Scientist: The starting design is a nanobody against a death-on-curing family toxin from a Bacteroidota type II toxin-antitoxin system.

Target: MFGEPLYPEVYQKAGLYMYNVVCNHIFQDGNKRTGLQAALIFLLLNNYKFIASVNDDLLIQFTLDVASGQHSLESVQEWFKANIQPL

Starting nanobody: EVQLLESGGGEVQPGGSLRLSCAASGFTFPSYSSSWYRQAPGKQREWVSTIYSNGQTFYAESVKGRFTISRDNAKNTLYLQMSSLRAEDTAVYYCATVVRDRGGLRPEGDNYWGQGTLVTVKP

Computed backbone of the complex, before any changes:
């Protein structure tokens, strides 16, 4: 198998996790909140938080964009890179 | 009543520039992300660029450094400034937005697309 991490940076891992959780739930009605909460917990465990301009409405919109297929994994990872900061 | 209307497409020489516009109505435009997509003949629709409500912009690797997404919230208008155009940029360009505050009719039915505007880069 691989001897190295596929996605070594925190923003890459957060993006991969968010993408997989949201896309695995795309056929369920209702709240995408579980994917957001999981990403938040992962970031906190790795000493990161969202920047101040990322409010709840933006997070919900981003989640809906991902669930609707408007993002590739790469674009999700770039979004996290731009929107997280160290604690 | 959500409407998205693209304009500004046309023919252009390689290396040339075009500016696409997307007029939006029927929703609180500044509160939502908006995106550009394109579909070349015989190919799948592909994402080009997105601007979020906090003003951040993101681009597909194939257009980074050549295309700029922007918006004018006072005019409810999304823009795509395209420069250094190449033959592979030939496509119908669509603007798109996901709007979530309607009566919950379909899980994925919140996607809204414009009619598209054709960009042709001639050799």
């Amino acid at each position: 198998m691989f001897g190295e991490p596929l996605y070594p940076e925190v923003y890459q891992k957060a993006g991969l996790y968010m993408y997989n959780v949201v896309c695995n739930h795309i056929f369920q009605d209702g709240n995408k909140r579980t994917g957001l909460q999981a990403a938040l917990i992962f970031l906190l465990l790795n000493n990161y938080k969202f920047i101040a301009s990322v409010n709840d409405d933006l997070l919900i919109q981003f989640t809906l964009d991902v669930a609707s297929g408007q993002h590739s994994l790469e674009s999700v990872q770039e979004w996290f890179k731009a929107n997280i900061q160290p604690l | 009543e959500v409407q998205l209307l693209e304009s500004g497409g046309g023919e252009v020489q390689p290396g040339g520039s075009l500016r696409l516009s997307c007029a939006a109505s029927g929703f609180t435009f500044p509160s939502y992300s908006s995106s550009w997509y394109r579909q070349a003949p015989g190919k799948q629709r592909e994402w080009v660029s997105t601007i979020y409500s906090n003003g951040q912009t993101f681009y597909a690797e194939s257009v980074k450094g050549r295309f700029t997404i922007s918006r004018d919230n006072a005019k409810n208008t999304l823009y795509l400034q395209m420069s250094s155009l190449r033959a592979e940029d030939t496509a119908v360009y669509y603007c798109a937005t996901v709007v979530r505050d309607r009566g919950g009719l379909r899980p994925e039915g919140d996607n809204y697309w414009g009619q598209g505007t054709l960009v042709t880069v001639k050799p």

How does it sit?

Colleague: Every structure and outcome here comes from prediction, with nothing measured. Numbering is sequential along each chain, without an antibody scheme. In CDR2, Tyr52 lies against target Phe62, His71 and Trp79 and hydrogen-bonds to target Asp65 and His71. CDR1 meets target Gln61 and Asp65, CDR3 reaches target Leu64, and framework Tyr37 touches target Gln70.

Scientist: The first mutant combines Ser31Ala and Phe58Gln in the nanobody. What happens?

Colleague: Ser31 in CDR1 grazes target Gln61, while Phe58 in CDR2 rests on target Glu78, Trp79 and Ala82. The pair is predicted to be deleterious, and no reliable pose emerges. Losing an aromatic ring beside the tryptophan is a plausible cause.

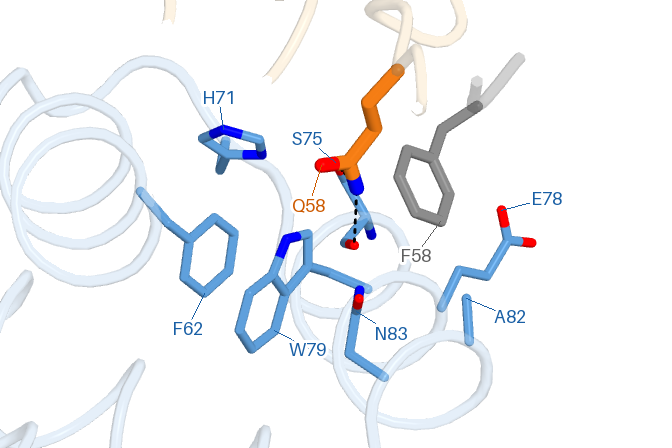
Phe58Gln is shown near target Glu78, Trp79 and Ala82, with the old side chain gray, the new one orange and target residues blue. The close-ups each come from a single predicted structure, whose polar contacts are dashed; some don't hold up in repeat predictions, and the text doesn't count them.

Scientist: What about Leu105Arg with Gly109Pro?

Colleague: Neither CDR3 residue has a steady target partner. The change is predicted to be neutral, so the starting design stays. Pro109 meets target Ile60, but the pose shifts and binder Ser33 loses its hydrogen bond to target Asp65, so gains and losses may cancel.

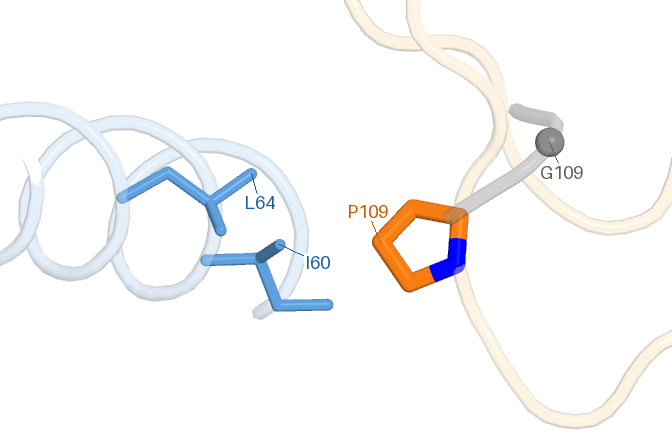
Gly109Pro appears beside target Ile60 and Leu64.

Scientist: And Ser31Tyr with Phe58Tyr?

Colleague: These again replace the serine near target Gln61 and the ring on target Trp79. This mutant is predicted to be beneficial and becomes the best design so far. In a shifted pose, Tyr58 lies against target His71 and Trp79, while Tyr31 has no steady contact. Tyrosine may suit that aromatic, partly polar patch, though neither substitution is tested alone.

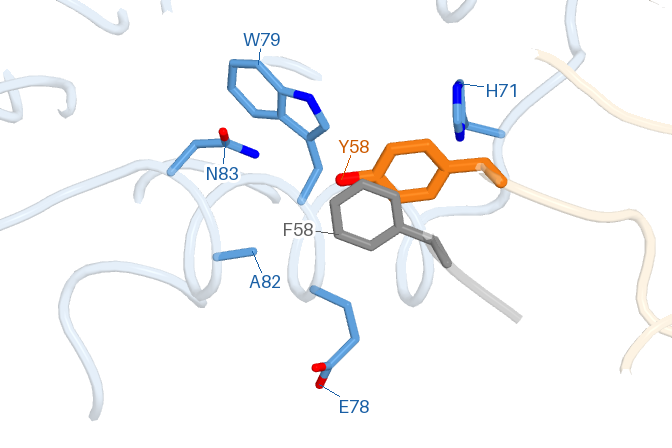
Phe58Tyr is drawn with target His71, Glu78 and Trp79.

Scientist: Carrying both forward, what does Arg100Gln do?

Colleague: Arg100 in CDR3 leans on target Ile60 and Gln61, hydrogen-bonding to the latter. Glutamine is predicted to be strongly harmful, leaving the binder's placement uncertain. Arginine's reach or positive charge probably matters here.

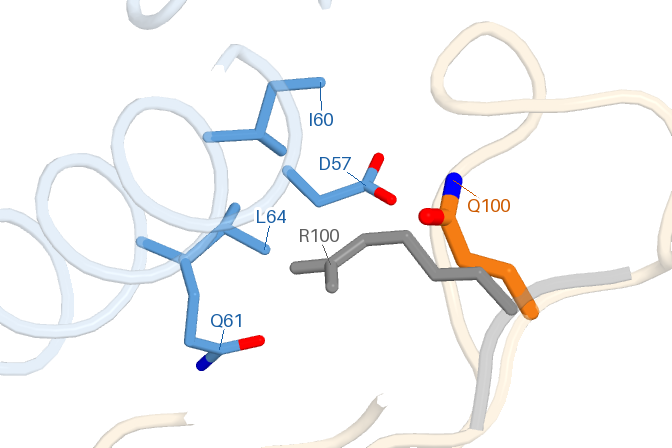
Arg100Gln is shown among target Asp57, Ile60, Gln61 and Leu64.

Scientist: How about Ser33Gln with Arg102Tyr?

Colleague: Ser33 in CDR1 touches target Gln61, and Arg102 in CDR3 has no lasting contact. Together the substitutions are predicted to be highly deleterious, with no dependable pose. Glutamine may crowd the serine's site, although the CDR3 change could contribute.

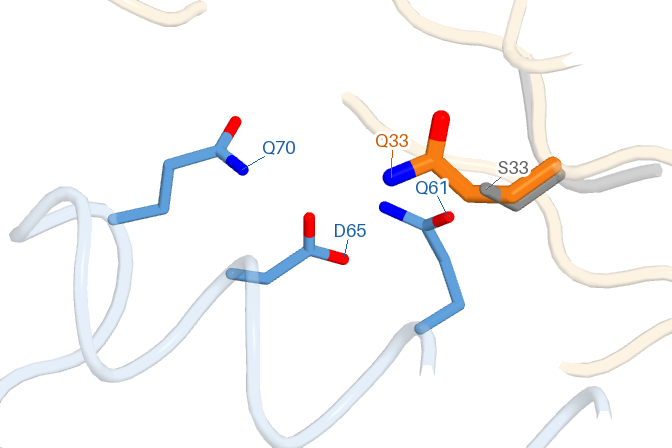
Ser33Gln appears with target Gln61, Asp65 and Gln70.

Scientist: And Asn54Tyr alone?

Colleague: Asn54 in CDR2 hydrogen-bonds to target Ser53 and nestles against it and target Leu58. Its replacement is predicted to be very harmful. No convincing complex forms, perhaps because the ring is too large for this spot.

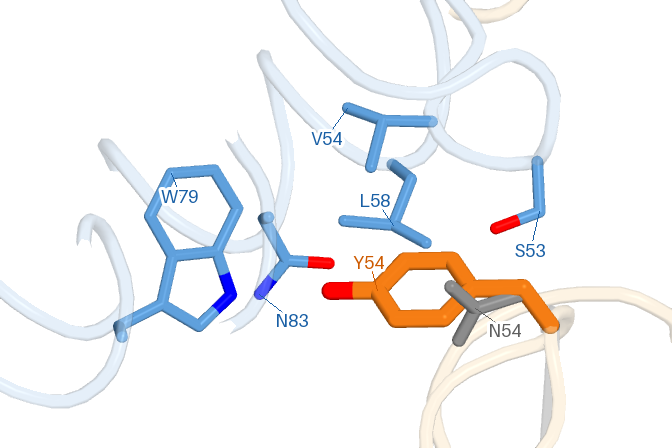
Asn54Tyr is drawn near target Ser53, Val54 and Leu58.

Scientist: What if Tyr52Leu accompanies Tyr58Phe?

Colleague: Tyr52 contacts target Leu58, Gln61 and Phe62 and hydrogen-bonds to target Asp65 and His71. Tyr58 rests on target His71 and Trp79. The mutant is predicted to be severely deleterious and cannot be placed reliably. Since Phe58 supports a pose in the starting design, suspicion falls mainly on losing Tyr52's ring and hydroxyl.

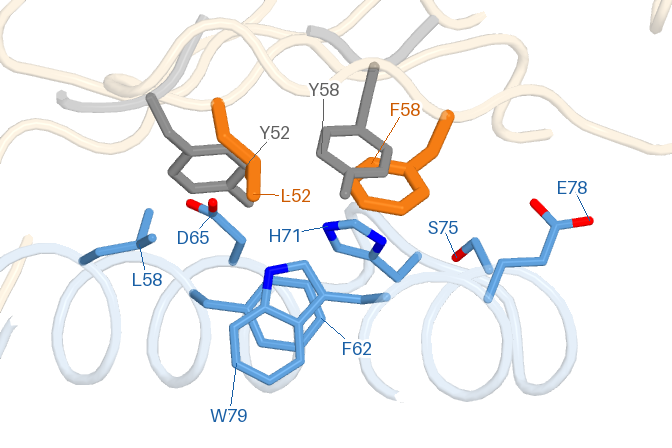
Tyr52Leu and Tyr58Phe are shown with target Phe62, Asp65, His71 and Trp79.

Scientist: How does Ser33Gln fare alongside Tyr58Asp?

Colleague: The serine meets target Gln61, and the tyrosine target His71 and Trp79. This combination is predicted to be very harmful, with no trustworthy pose. Aspartate removes the ring and may repel target Glu78, but crowding by Gln33 could also explain it.

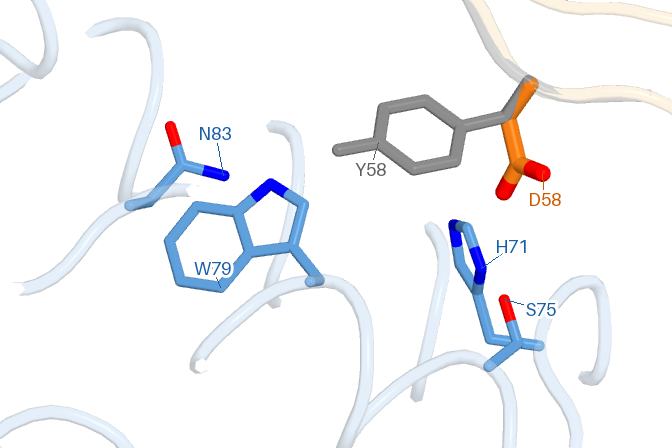
Tyr58Asp appears beside target His71, Ser75 and Trp79.

Scientist: What about Val99Pro and Glu108Tyr in CDR3?

Colleague: Val99 has no steady target contact, and Glu108 only brushes target Leu64. The pair is predicted to be strongly deleterious, and the pose is unresolved. Those contacts don't explain it, though proline might distort the backbone between binder Val98 and Arg100.

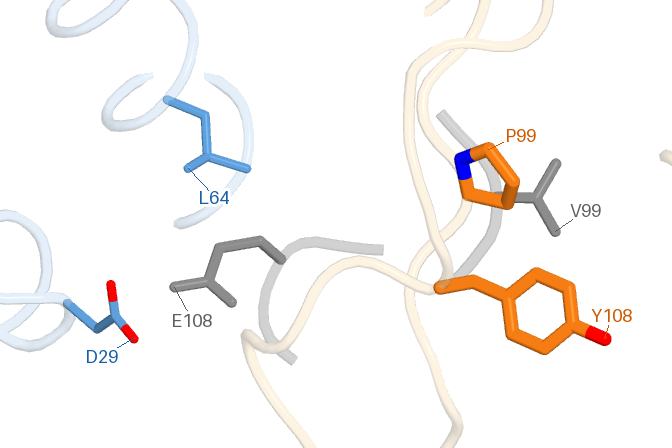
Glu108Tyr and Val99Pro are drawn with target Asp29 and Leu64.

Scientist: And Thr50Gln with Asn54Ser in CDR2?

Colleague: Thr50 lightly touches target Asp65 and Gln70, while Asn54 hydrogen-bonds to target Ser53. Changing both is predicted to be highly harmful, and no clear pose results. Glutamine may be too long or serine too short; their effects can't be separated.

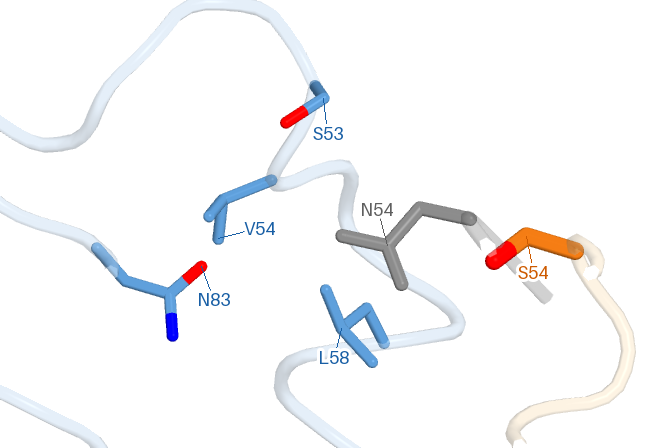
Asn54Ser is shown near target Ser53, Leu58 and Asn83.

Scientist: What do Ser34Met and Val99Leu do?

Colleague: Neither Ser34 in CDR1 nor Val99 steadily touches the target. The mutant is predicted to be helpful and becomes the best design so far. The new residues also lack steady contacts, but binder Ser33 gains hydrogen bonds to target Gln61 and Asp65, while binder Asn54 lets go of target Ser53. The benefit may be indirect, through how the loops are supported.

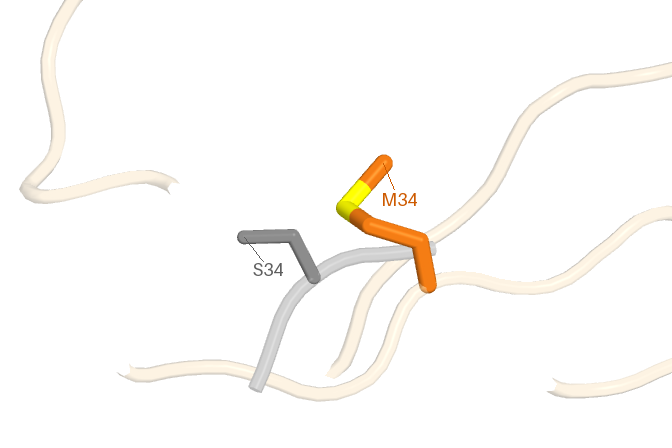
Ser34Met is shown with no target residue close enough to draw.

Scientist: With those kept, what about Ser33Tyr and Thr50Arg?

Colleague: Ser33 holds those new hydrogen bonds, and Thr50 now makes one to target Gln70. The substitutions are predicted to be severely harmful, giving no credible pose. Bulky side chains probably cannot fit where these small hydroxyl-bearing ones approach the target.

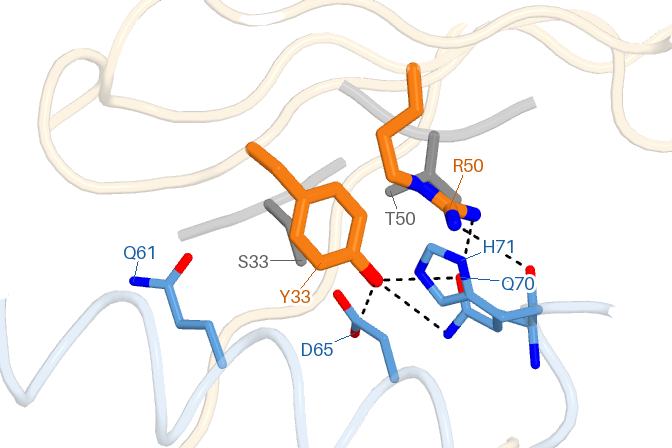
Ser33Tyr and Thr50Arg appear with target Gln61, Asp65, Gln70 and His71.

Scientist: And Pro107Leu by itself?

Colleague: Pro107 in CDR3 just skims target Lys32 and Leu64. Leucine is predicted to be beneficial, making this the best design so far. It settles against target Lys32, Arg33, Ile60 and Thr63. Its branched side chain likely covers the isoleucine and the nonpolar portions of the others, since even charged residues offer hydrocarbon surface.

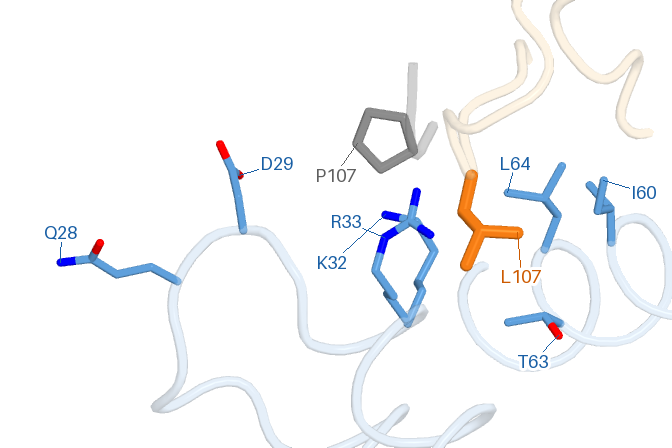
Pro107Leu is drawn among target Lys32, Arg33, Ile60 and Thr63.

Scientist: Building on that, what of Gln56Thr with Gly109Trp?

Colleague: Gln56 in CDR2 hydrogen-bonds to target Asn83, and Gly109 grazes target Leu64. This mutant is predicted to be strongly deleterious. Trp109 reaches target Ala67 and Ser68, but Thr56 has no steady partner and binder Thr50 loses its bond to target Gln70. Threonine may fall short, or tryptophan may nudge the interface out of alignment.

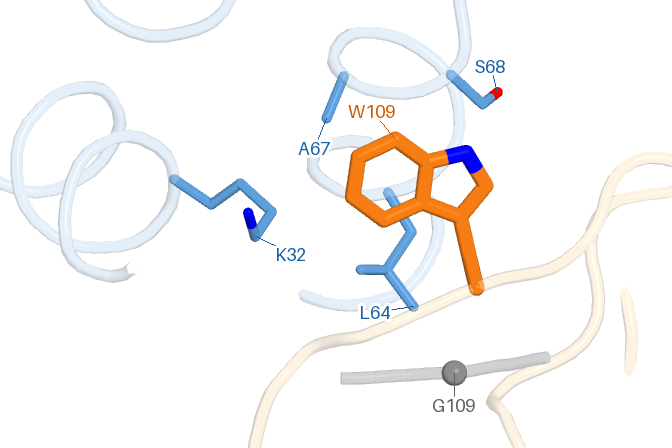
Gly109Trp is shown beside target Leu64, Ala67 and Ser68.

Scientist: How does Ser35Asp compare?

Colleague: Ser35 in CDR1 makes marginal contact with target Gln70. Aspartate is predicted to be harmful. It finds no steady partner, and although binder Tyr31 and Tyr32 gain contacts, Ser33 loses its hydrogen bonds to target Gln61 and Asp65. The added charge may unsettle CDR1.

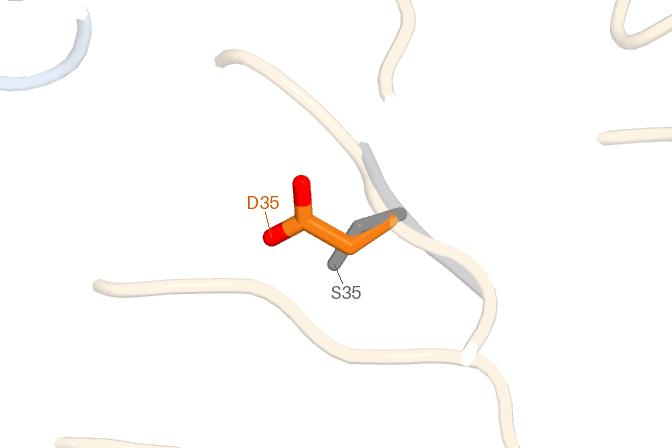
Ser35Asp appears with no target residue near enough to include.

Scientist: And Tyr52Phe with Gly109Pro?

Colleague: Tyr52 hydrogen-bonds to target Asp65 and His71, while Gly109 brushes target Leu64. The pair is predicted to be highly deleterious, with no reliable pose. Pro109 belongs to an earlier pair predicted to be harmless, which points toward the missing tyrosine hydroxyl, though the backgrounds differ.

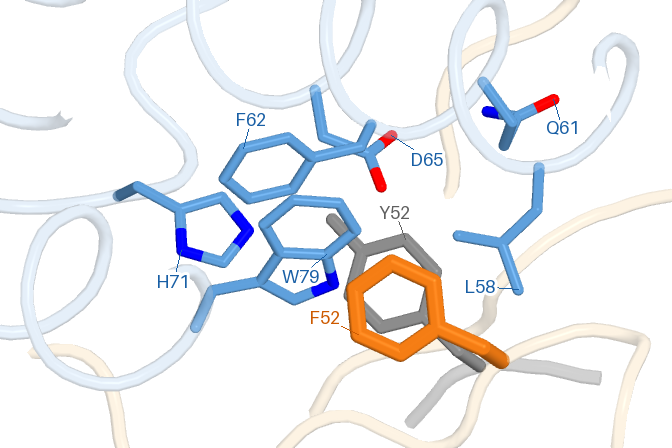
Tyr52Phe is drawn with target Phe62, Asp65 and His71.

Scientist: Which design is best overall?

Colleague: The one carrying Ser31Tyr, Ser34Met, Phe58Tyr, Val99Leu and Pro107Leu. Together they are predicted to be strongly beneficial relative to the start, with moderate confidence in the modelled interface.

Final nanobody: EVQLLESGGGEVQPGGSLRLSCAASGFTFPYYSMSWYRQAPGKQREWVSTIYSNGQTYYAESVKGRFTISRDNAKNTLYLQMSSLRAEDTAVYYCATVLRDRGGLRLEGDNYWGQGTLVTVKP

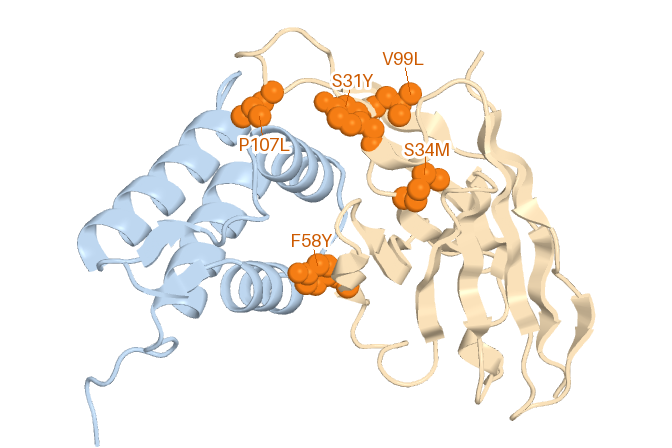
The whole final complex has the target in pale blue, the binder in pale orange and the side chains that differ from the start as orange spheres.

Scientist: So what does this target want from a binder?

Colleague: The predictions favor an aromatic center, with Tyr52 lying on target Phe62 and hydrogen-bonding to target Asp65 and His71, and Tyr58 against target His71 and Trp79. Around it they favor small polar Ser33 and Thr50 for target Gln61, Asp65 and Gln70, and a longer Gln56 for target Asn83. In CDR3, they prefer Arg100 reaching along the target helix to Gln61 and hydrophobic Leu107 beside target Ile60, with Met34 and Leu99 as possible indirect support.

They disfavor aspartate at binder position 35, tyrosine at 54 and glutamine at 100. Less certainly, because the evidence comes from paired substitutions, they argue against bulk at 33 or 50, proline at 99, and losing the hydroxyl at 52 or the ring at 58.